Q: How can a minibinder grip a site where greasy side chains lie on loops, surrounded by lysines? The target is an MmcQ/YjbR family DNA-binding protein from Bacteroidota.

Target sequence: MDIEKFRLFCLSLPDTDEGMPFQGFFLNSRSILVFYVHSKMFCLLDIDNFESCTIKCHTDKIEELKDKYLAVANPFNLSKKHWISVGFDKDLSDEKILKLVEDSYELVKKNPKKN

Starting binder: GPRRPVSYSEVREVVLEYLRENRKEVVSEEEAERITDELVRKFGYEDREAAENVVYLYLGYNGYLRR

A model of the two together, with the target as the first chain:
């Protein structure tokens, strides 16, 4: 997976934005890029160690995906009830990974908090 | 109405208070949920999921989260 291709794909989705909200907040200063739709996170990645992304997933699909793909694992820094880690350059093609990212975007967009 | 973003200093306060009071260096996901509930209660956050996400990120990247 190419990092610029990944970033541009996330930003190509309607009403999206990016940020690094955690700079200087963590004990081990890390460069975490976060993608948002309507101010809600749908994808996180470590740009200093670009080996995976963290995305939201329907709770009832998480165990199936983890069983089917070595690339899919529990997230490092988010609740395993709603989030998965997707490793690059394993048993999922780049195209399938980007589809899972789009699914996360749709899931997060579909459940907006009422204002 | 405008919503306020999750305050990292408020998250830090609630997490460190929890660790001190319970004499813990690491917490489970069940404990992360309790910390989130206390944060939401204490500071009145309306978006519990946003609060939960920042709590987990703080715990994990600072080495407080049991994996």
């Amino acid at each position: 997976m190419d990092i610029e291709k990944f970033r541009l794909f996330c930003l190509s989705l309607p009403d999206t934005d990016e940020g690094m909200p955690f700079q200087g907040f963590f004990l081990n200063s890390r460069s975490i890029l976060v993608f948002y739709v309507h101010s809600k996170m749908f994808c996180l990645l470590d740009i200093d160690n670009f080996e995976s992304c963290t995305i939201k997933c329907h709770t009832d699909k998480i165990e199936e995906l983890k069983d089917k793909y070595l690339a899919v694992a529990n997230p490092f820094n988010l609740s395993k009830k709603h989030w998965i880690s997707v490793g690059f350059d394993k048993d999922l093609s780049d195209e399938k990974i980007l589809k899972l990212v789009e699914d996360s975007y749709e899931l997060v967009k579909k459940n907006p908090k009422k204002n | 109405g405008p919503r306020r973003p999750v305050s990292y200093s408020e998250v830090r306060e609630v997490v460190l208070e929890y660790l001190r009071e319970n004499r813990k260096e690491v917490v489970s996901e069940e404990e992360a949920e309790r910390i989130t509930d206390e944060l939401v209660r204490k500071f009145g956050y309306e978006d519990r999921e946003a609060a939960e996400n920042v709590v987990y990120l703080y715990l994990g990247y600072n080495g407080y989260l049991r994996r």

A: It must cover nonpolar surface while accommodating the polar groups nearby. All structures and binding outcomes here are computed predictions, not measurements.

Q: What does p.Glu29Trp/p.Tyr56Gln/p.Leu57Trp/p.Gly60Asn do to the binder?

A: Glu29, in helix 2, touches target Lys80. In helix 3, Tyr56 meets target Leu78 and Ser79, Leu57 nestles among target Phe22, Phe26, Met41, Leu44 and Leu78, and Gly60 grazes target Phe76 and Asn77. The variant ranks lower, with no reliable pose to explain why.

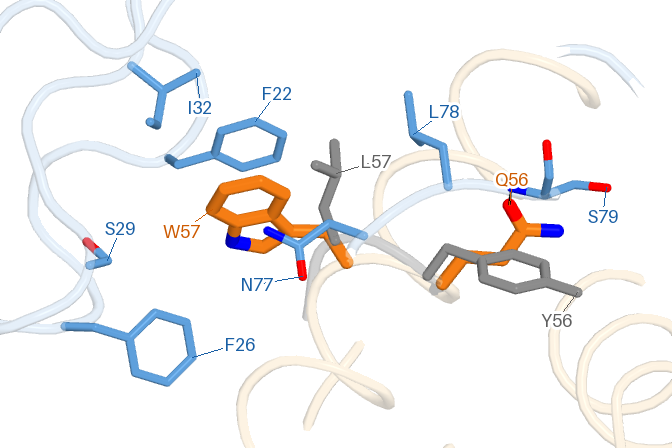
Mutations p.Leu57Trp/p.Tyr56Gln near target Phe22, Phe26 and Leu78, with old side chains gray, new ones orange and target residues blue. In every panel, a dashed line is a polar contact in that particular model; the text counts only contacts that most of the models share.

Q: And p.Glu29Asp/p.Tyr56Phe?

A: Changing these neighbors of target Leu78, Ser79 and Lys80 is predicted to boost binding greatly, making this the working design. Asp29 hydrogen-bonds to the target Lys80 backbone, Phe56 preserves the ring's packing, and binder Glu33 gains a salt bridge to target Lys81. The smaller pair may fit this loop better, though neither mutation is isolated.

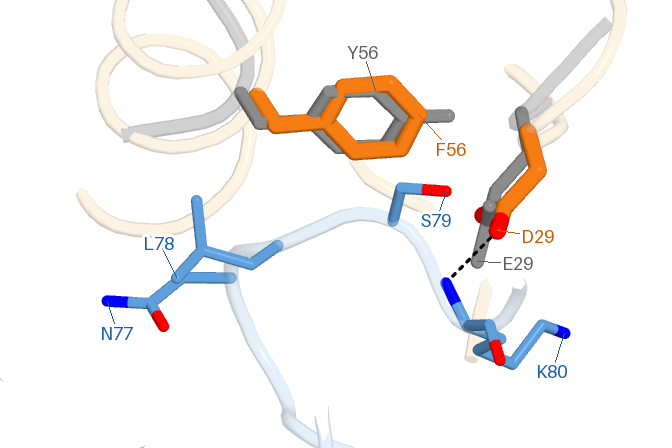
Mutations p.Tyr56Phe/p.Glu29Asp beside target Leu78, Ser79 and Lys80.

Q: What about p.Asp29Glu/p.Val40Leu?

A: Asp29 holds the target Lys80 backbone, while Val40, also in helix 2, has no lasting target contact. This pair is expected to hurt. Glu29 keeps the hydrogen bond and Leu40 stays off the interface, so the contacts leave the decline unexplained.

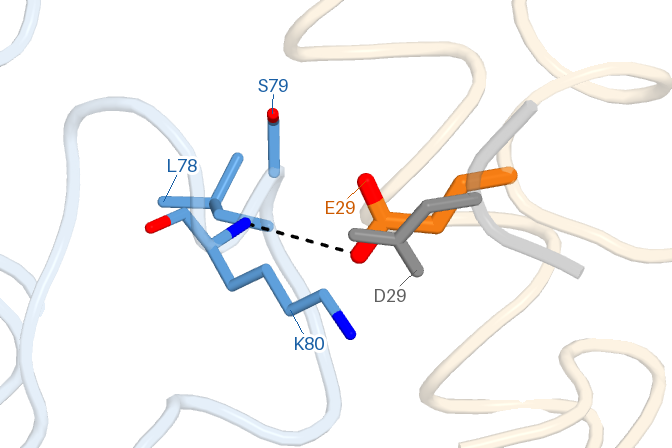
Mutation p.Asp29Glu beside target Ser79 and Lys80.

Q: How does p.Glu33Gly/p.Tyr61Phe fare?

A: Glu33 pairs with target Lys81; Tyr61, in helix 3, lies against target Phe26 and Ile32 and hydrogen-bonds to target Asn77. The variant is predicted to be deleterious. Both polar links vanish, and glycine may also loosen helix 2.

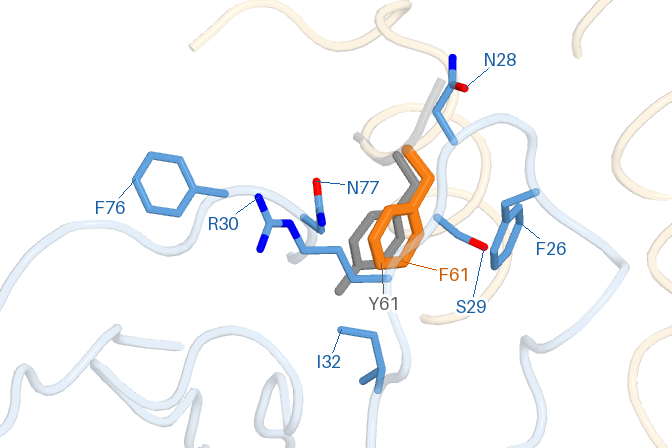
Mutation p.Tyr61Phe among target Phe26, Ile32 and Asn77.

Q: And p.Asp29Pro/p.Phe56Ser?

A: The existing residues hold the target loop from Leu78 to Lys80. Their replacements rank far lower, without a dependable pose. Proline may distort its helix, and serine offers little nonpolar surface.

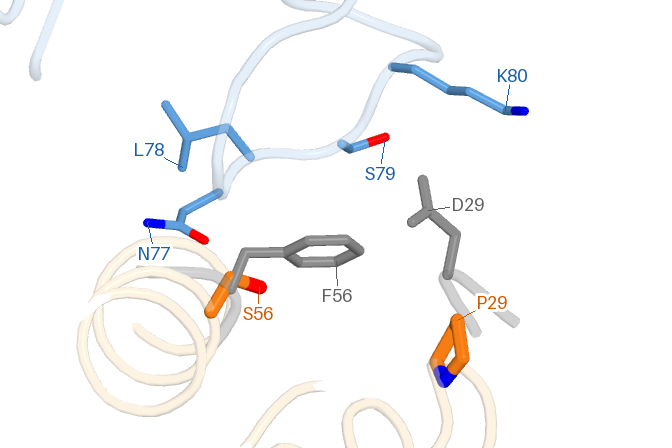
Mutations p.Phe56Ser/p.Asp29Pro near target Leu78, Ser79 and Lys80.

Q: What happens with p.Gly60Ala alone?

A: Gly60 only brushes target Phe76 and Asn77. Alanine is predicted to be beneficial and joins the working design. Its methyl group rests against both residues, probably filling a small gap while steadying helix 3.

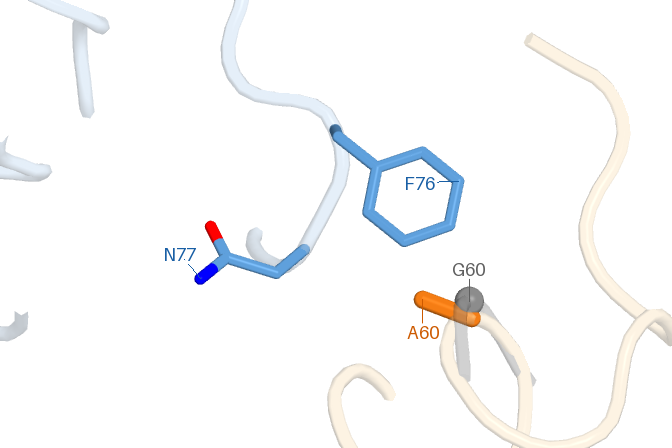
Mutation p.Gly60Ala beside target Phe76 and Asn77.

Q: What of p.Glu49Gln/p.Tyr61Phe?

A: Glu49, in helix 3, forms a salt bridge with target Lys56, and Tyr61 bonds to target Asn77. The change is predicted to diminish binding sharply. Gln49 makes a hydrogen bond in place of the salt bridge, and Phe61 keeps the ring contacts but loses the hydroxyl's bond. Packing alone seems insufficient.

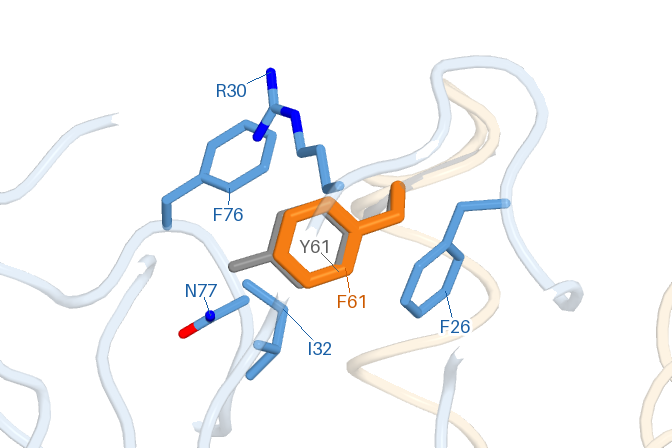
Mutation p.Tyr61Phe near target Arg30, Phe76 and Asn77.

Q: And p.Tyr8Arg/p.Asn53Asp/p.Phe56Tyr/p.Tyr61Met?

A: Tyr8, in helix 1, touches target Phe22 and Phe25. Asn53, in helix 3, meets target Met41 and Leu78, while Phe56 and Tyr61 flank the target loop around Asn77. This variant ranks far lower. Arg8 bonds to target backbone, Asp53 bonds to target Trp83, and Tyr56 packs as before. However, Arg8 leaves target Phe22 and Met61 lacks the Asn77 bond, losses that may outweigh the gains.

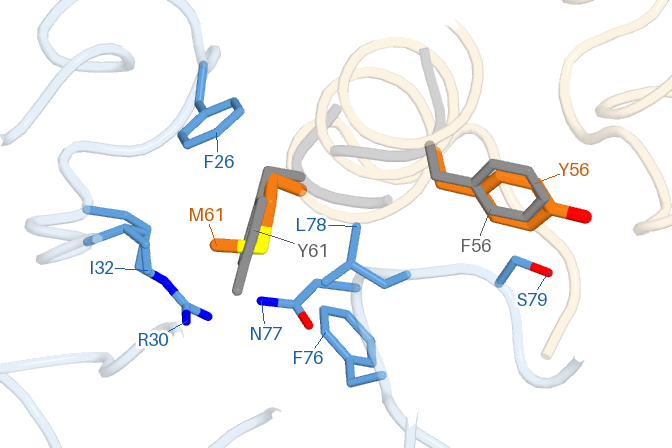
Mutations p.Tyr61Met/p.Phe56Tyr near target Phe26, Asn77 and Leu78.

Q: How about p.Asp29Asn/p.Asn53Phe?

A: Asp29 bonds to the target Lys80 backbone, and Asn53 adjoins target Met41 and Leu78. The pair is expected to hurt badly. Phe53 reaches target Phe22, Phe26 and Leu44, the pose shifts, and binder Asp47 loses its salt bridge to target Lys40. The ring may compete for the space that binder Leu57 uses.

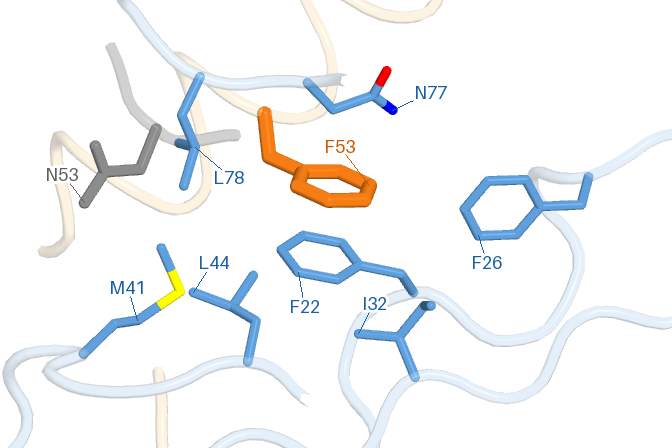
Mutation p.Asn53Phe among target Phe22, Met41, Leu44 and Leu78.

Q: What does p.Arg3Thr/p.Phe56Thr/p.Leu57Gln/p.Tyr58Phe do?

A: Loop residue Arg3 touches the target's C-terminal tail, Phe56 and Leu57 cover the patch around target Leu78, and Tyr58 skims target Phe25 and Phe26. The combination is predicted to be strongly deleterious, and its placement is uncertain. Burying polar glutamine in a greasy pocket is one plausible cost.

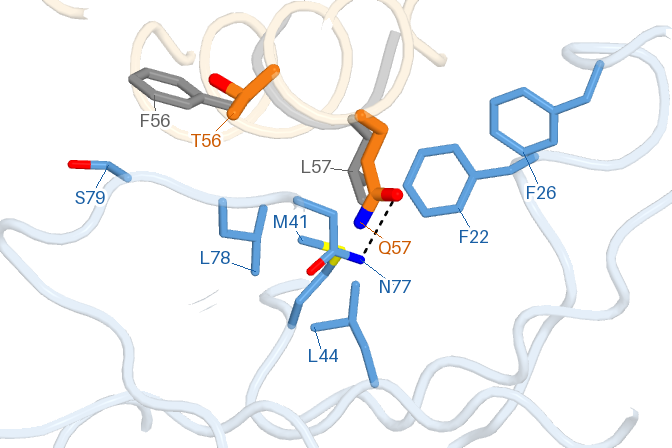
Mutations p.Leu57Gln/p.Phe56Thr near target Phe22, Leu44 and Leu78.

Q: And p.Phe56Ala/p.Leu57Phe?

A: Phe56 covers target Leu78 and Ser79, while Leu57 reaches target Met41 and Leu44. The result ranks far lower. Ala56 retains only Leu78, and Phe57 trades target Met41, Leu44 and Leu78 for Phe26 and Ile32, suggesting that a ring fits this pocket poorly.

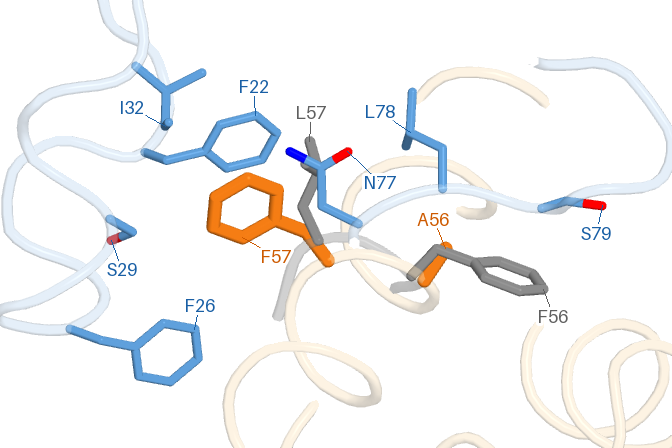
Mutations p.Leu57Phe/p.Phe56Ala near target Phe26, Ile32 and Leu78.

Q: What about p.Val11Ile/p.Asp47Tyr/p.Tyr61His/p.Arg67Glu?

A: Val11, in helix 1, has no persistent contact, and Tyr61 spans target Phe26, Arg30, Ile32, Phe76 and Asn77. In the binder's loops, Asp47 pairs with target Lys40 and Arg67 bonds to the backbone of target Pro75 and Leu78. These mutations are predicted to diminish binding. His61 keeps the Asn77 bond but covers less surface, and both loop positions lose their polar links; any of these could matter.

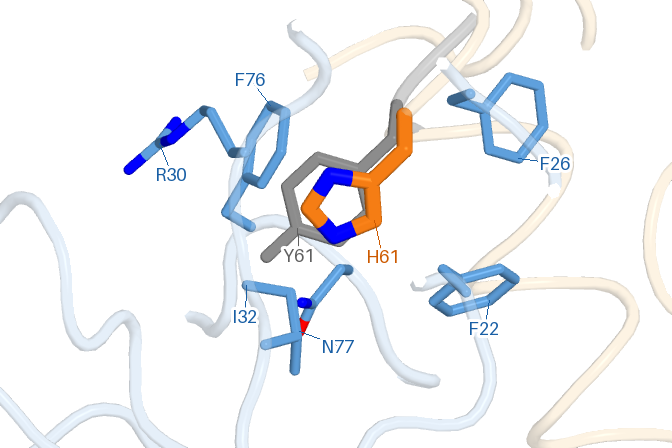
Mutation p.Tyr61His among target Ile32, Phe76 and Asn77.

Q: And p.Tyr8Trp/p.Phe56Thr?

A: Tyr8 leans on target Phe22 and Phe25, and Phe56 on target Leu78 and Ser79. This variant is expected to hurt considerably. Trp8 adds target Phe26, but Thr56 loses Ser79 and binder Arg67 releases target Pro75 and Phe76. A looser fit along that loop may be responsible.

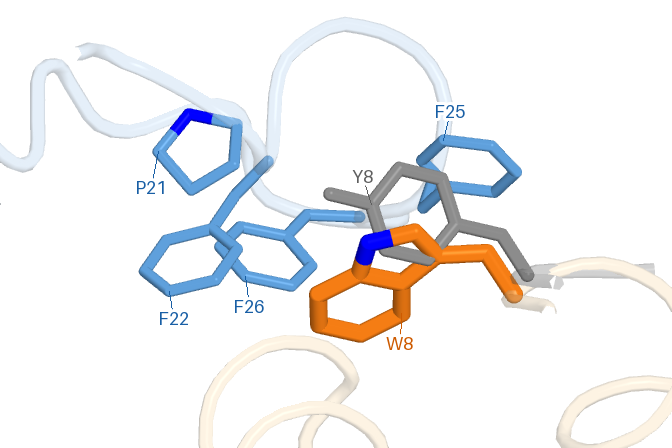
Mutation p.Tyr8Trp beside target Phe22, Phe25 and Phe26.

Q: What does p.Ser9Tyr do by itself?

A: Ser9, in helix 1, makes no consistent target contact. The mutation is predicted to be neutral, so the working design stands. Tyr9 reaches target Phe25, perhaps too peripherally to matter.

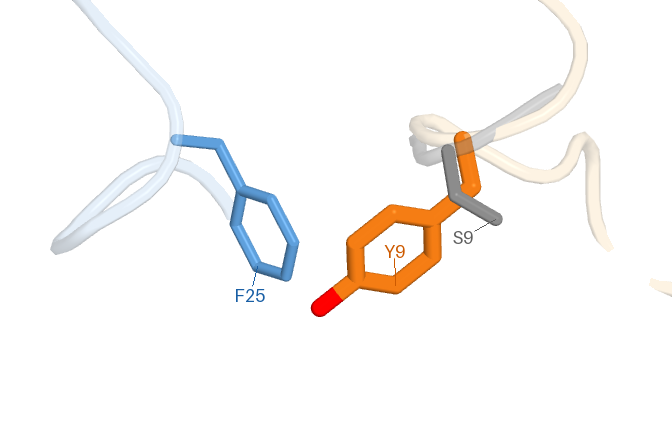
Mutation p.Ser9Tyr beside target Phe25.

Q: And p.Tyr8Met/p.Ser9Tyr/p.Asn53Asp/p.Val54Leu?

A: Tyr8 touches target Phe22 and Phe25, Ser9 is unengaged, Asn53 meets target Met41 and Leu78, and Val54 scarcely reaches target Phe22. The variant ranks higher and becomes the working design. Met8 keeps both contacts, Tyr9 meets target Phe25, Asp53 hydrogen-bonds to target Trp83, and Leu54 settles against target Phe22. Fuller packing and the added bond probably contribute, but no single mutation can take the credit.

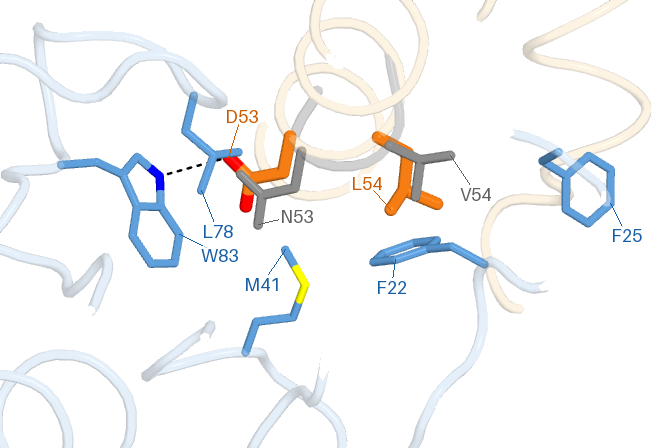
Mutations p.Asn53Asp/p.Val54Leu near target Phe22, Met41 and Trp83.

Q: How does p.Arg48Pro/p.Arg67Gln compare?

A: Arg48, in helix 3, has no stable target partner, while Arg67 bonds to the target Pro75 backbone and touches Phe76. The variant ranks about level and is not kept. Gln67 bonds to the target Phe76 backbone instead, possibly an even exchange.

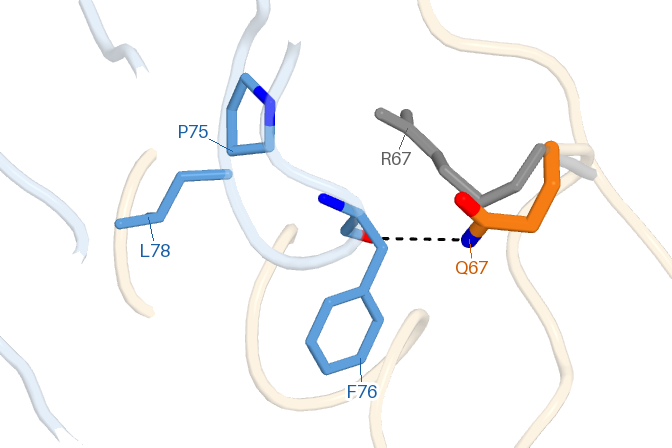
Mutation p.Arg67Gln beside target Pro75 and Phe76.

Q: Which design is best overall?

A: The one carrying p.Tyr8Met/p.Ser9Tyr/p.Glu29Asp/p.Asn53Asp/p.Val54Leu/p.Tyr56Phe/p.Gly60Ala. It ranks far higher than the start, with a confidently predicted interface.

Its sequence: GPRRPVSMYEVREVVLEYLRENRKEVVSDEEAERITDELVRKFGYEDREAAEDLVFLYLAYNGYLRR

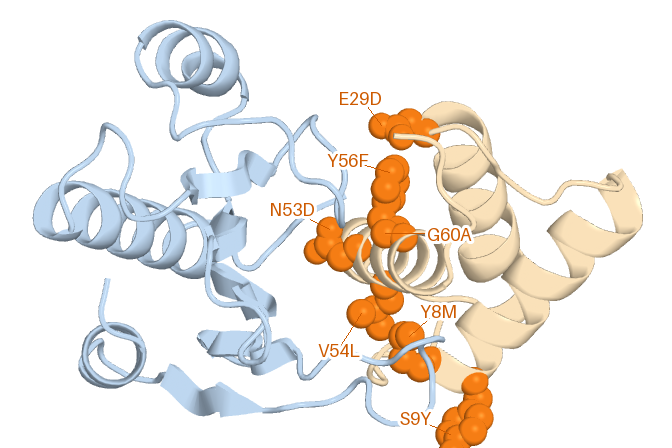
The whole final complex, with the target pale blue, the binder pale orange and side chains that differ from the start as orange spheres.

Q: What does this target want from a binder?

A: The predictions favor an interface carried by binder helix 3: leucine at 57 in the nonpolar pocket, phenylalanine at 56 over target Leu78, compact alanine at 60, and tyrosine at 61, which both packs and bonds to target Asn77. Nonpolar side chains at binder positions 8 and 54 cover target Phe22, and aspartate at 53 meets target Trp83. Around them, binder acids at 33, 47 and 49 pair with target Lys81, Lys40 and Lys56, respectively.

The predictions disfavor small or polar residues at 56, aromatic or polar ones at 57, a bulky ring at 53, replacing Tyr61, and removing those acids. These cautions come from combined mutations, so each remains an inference.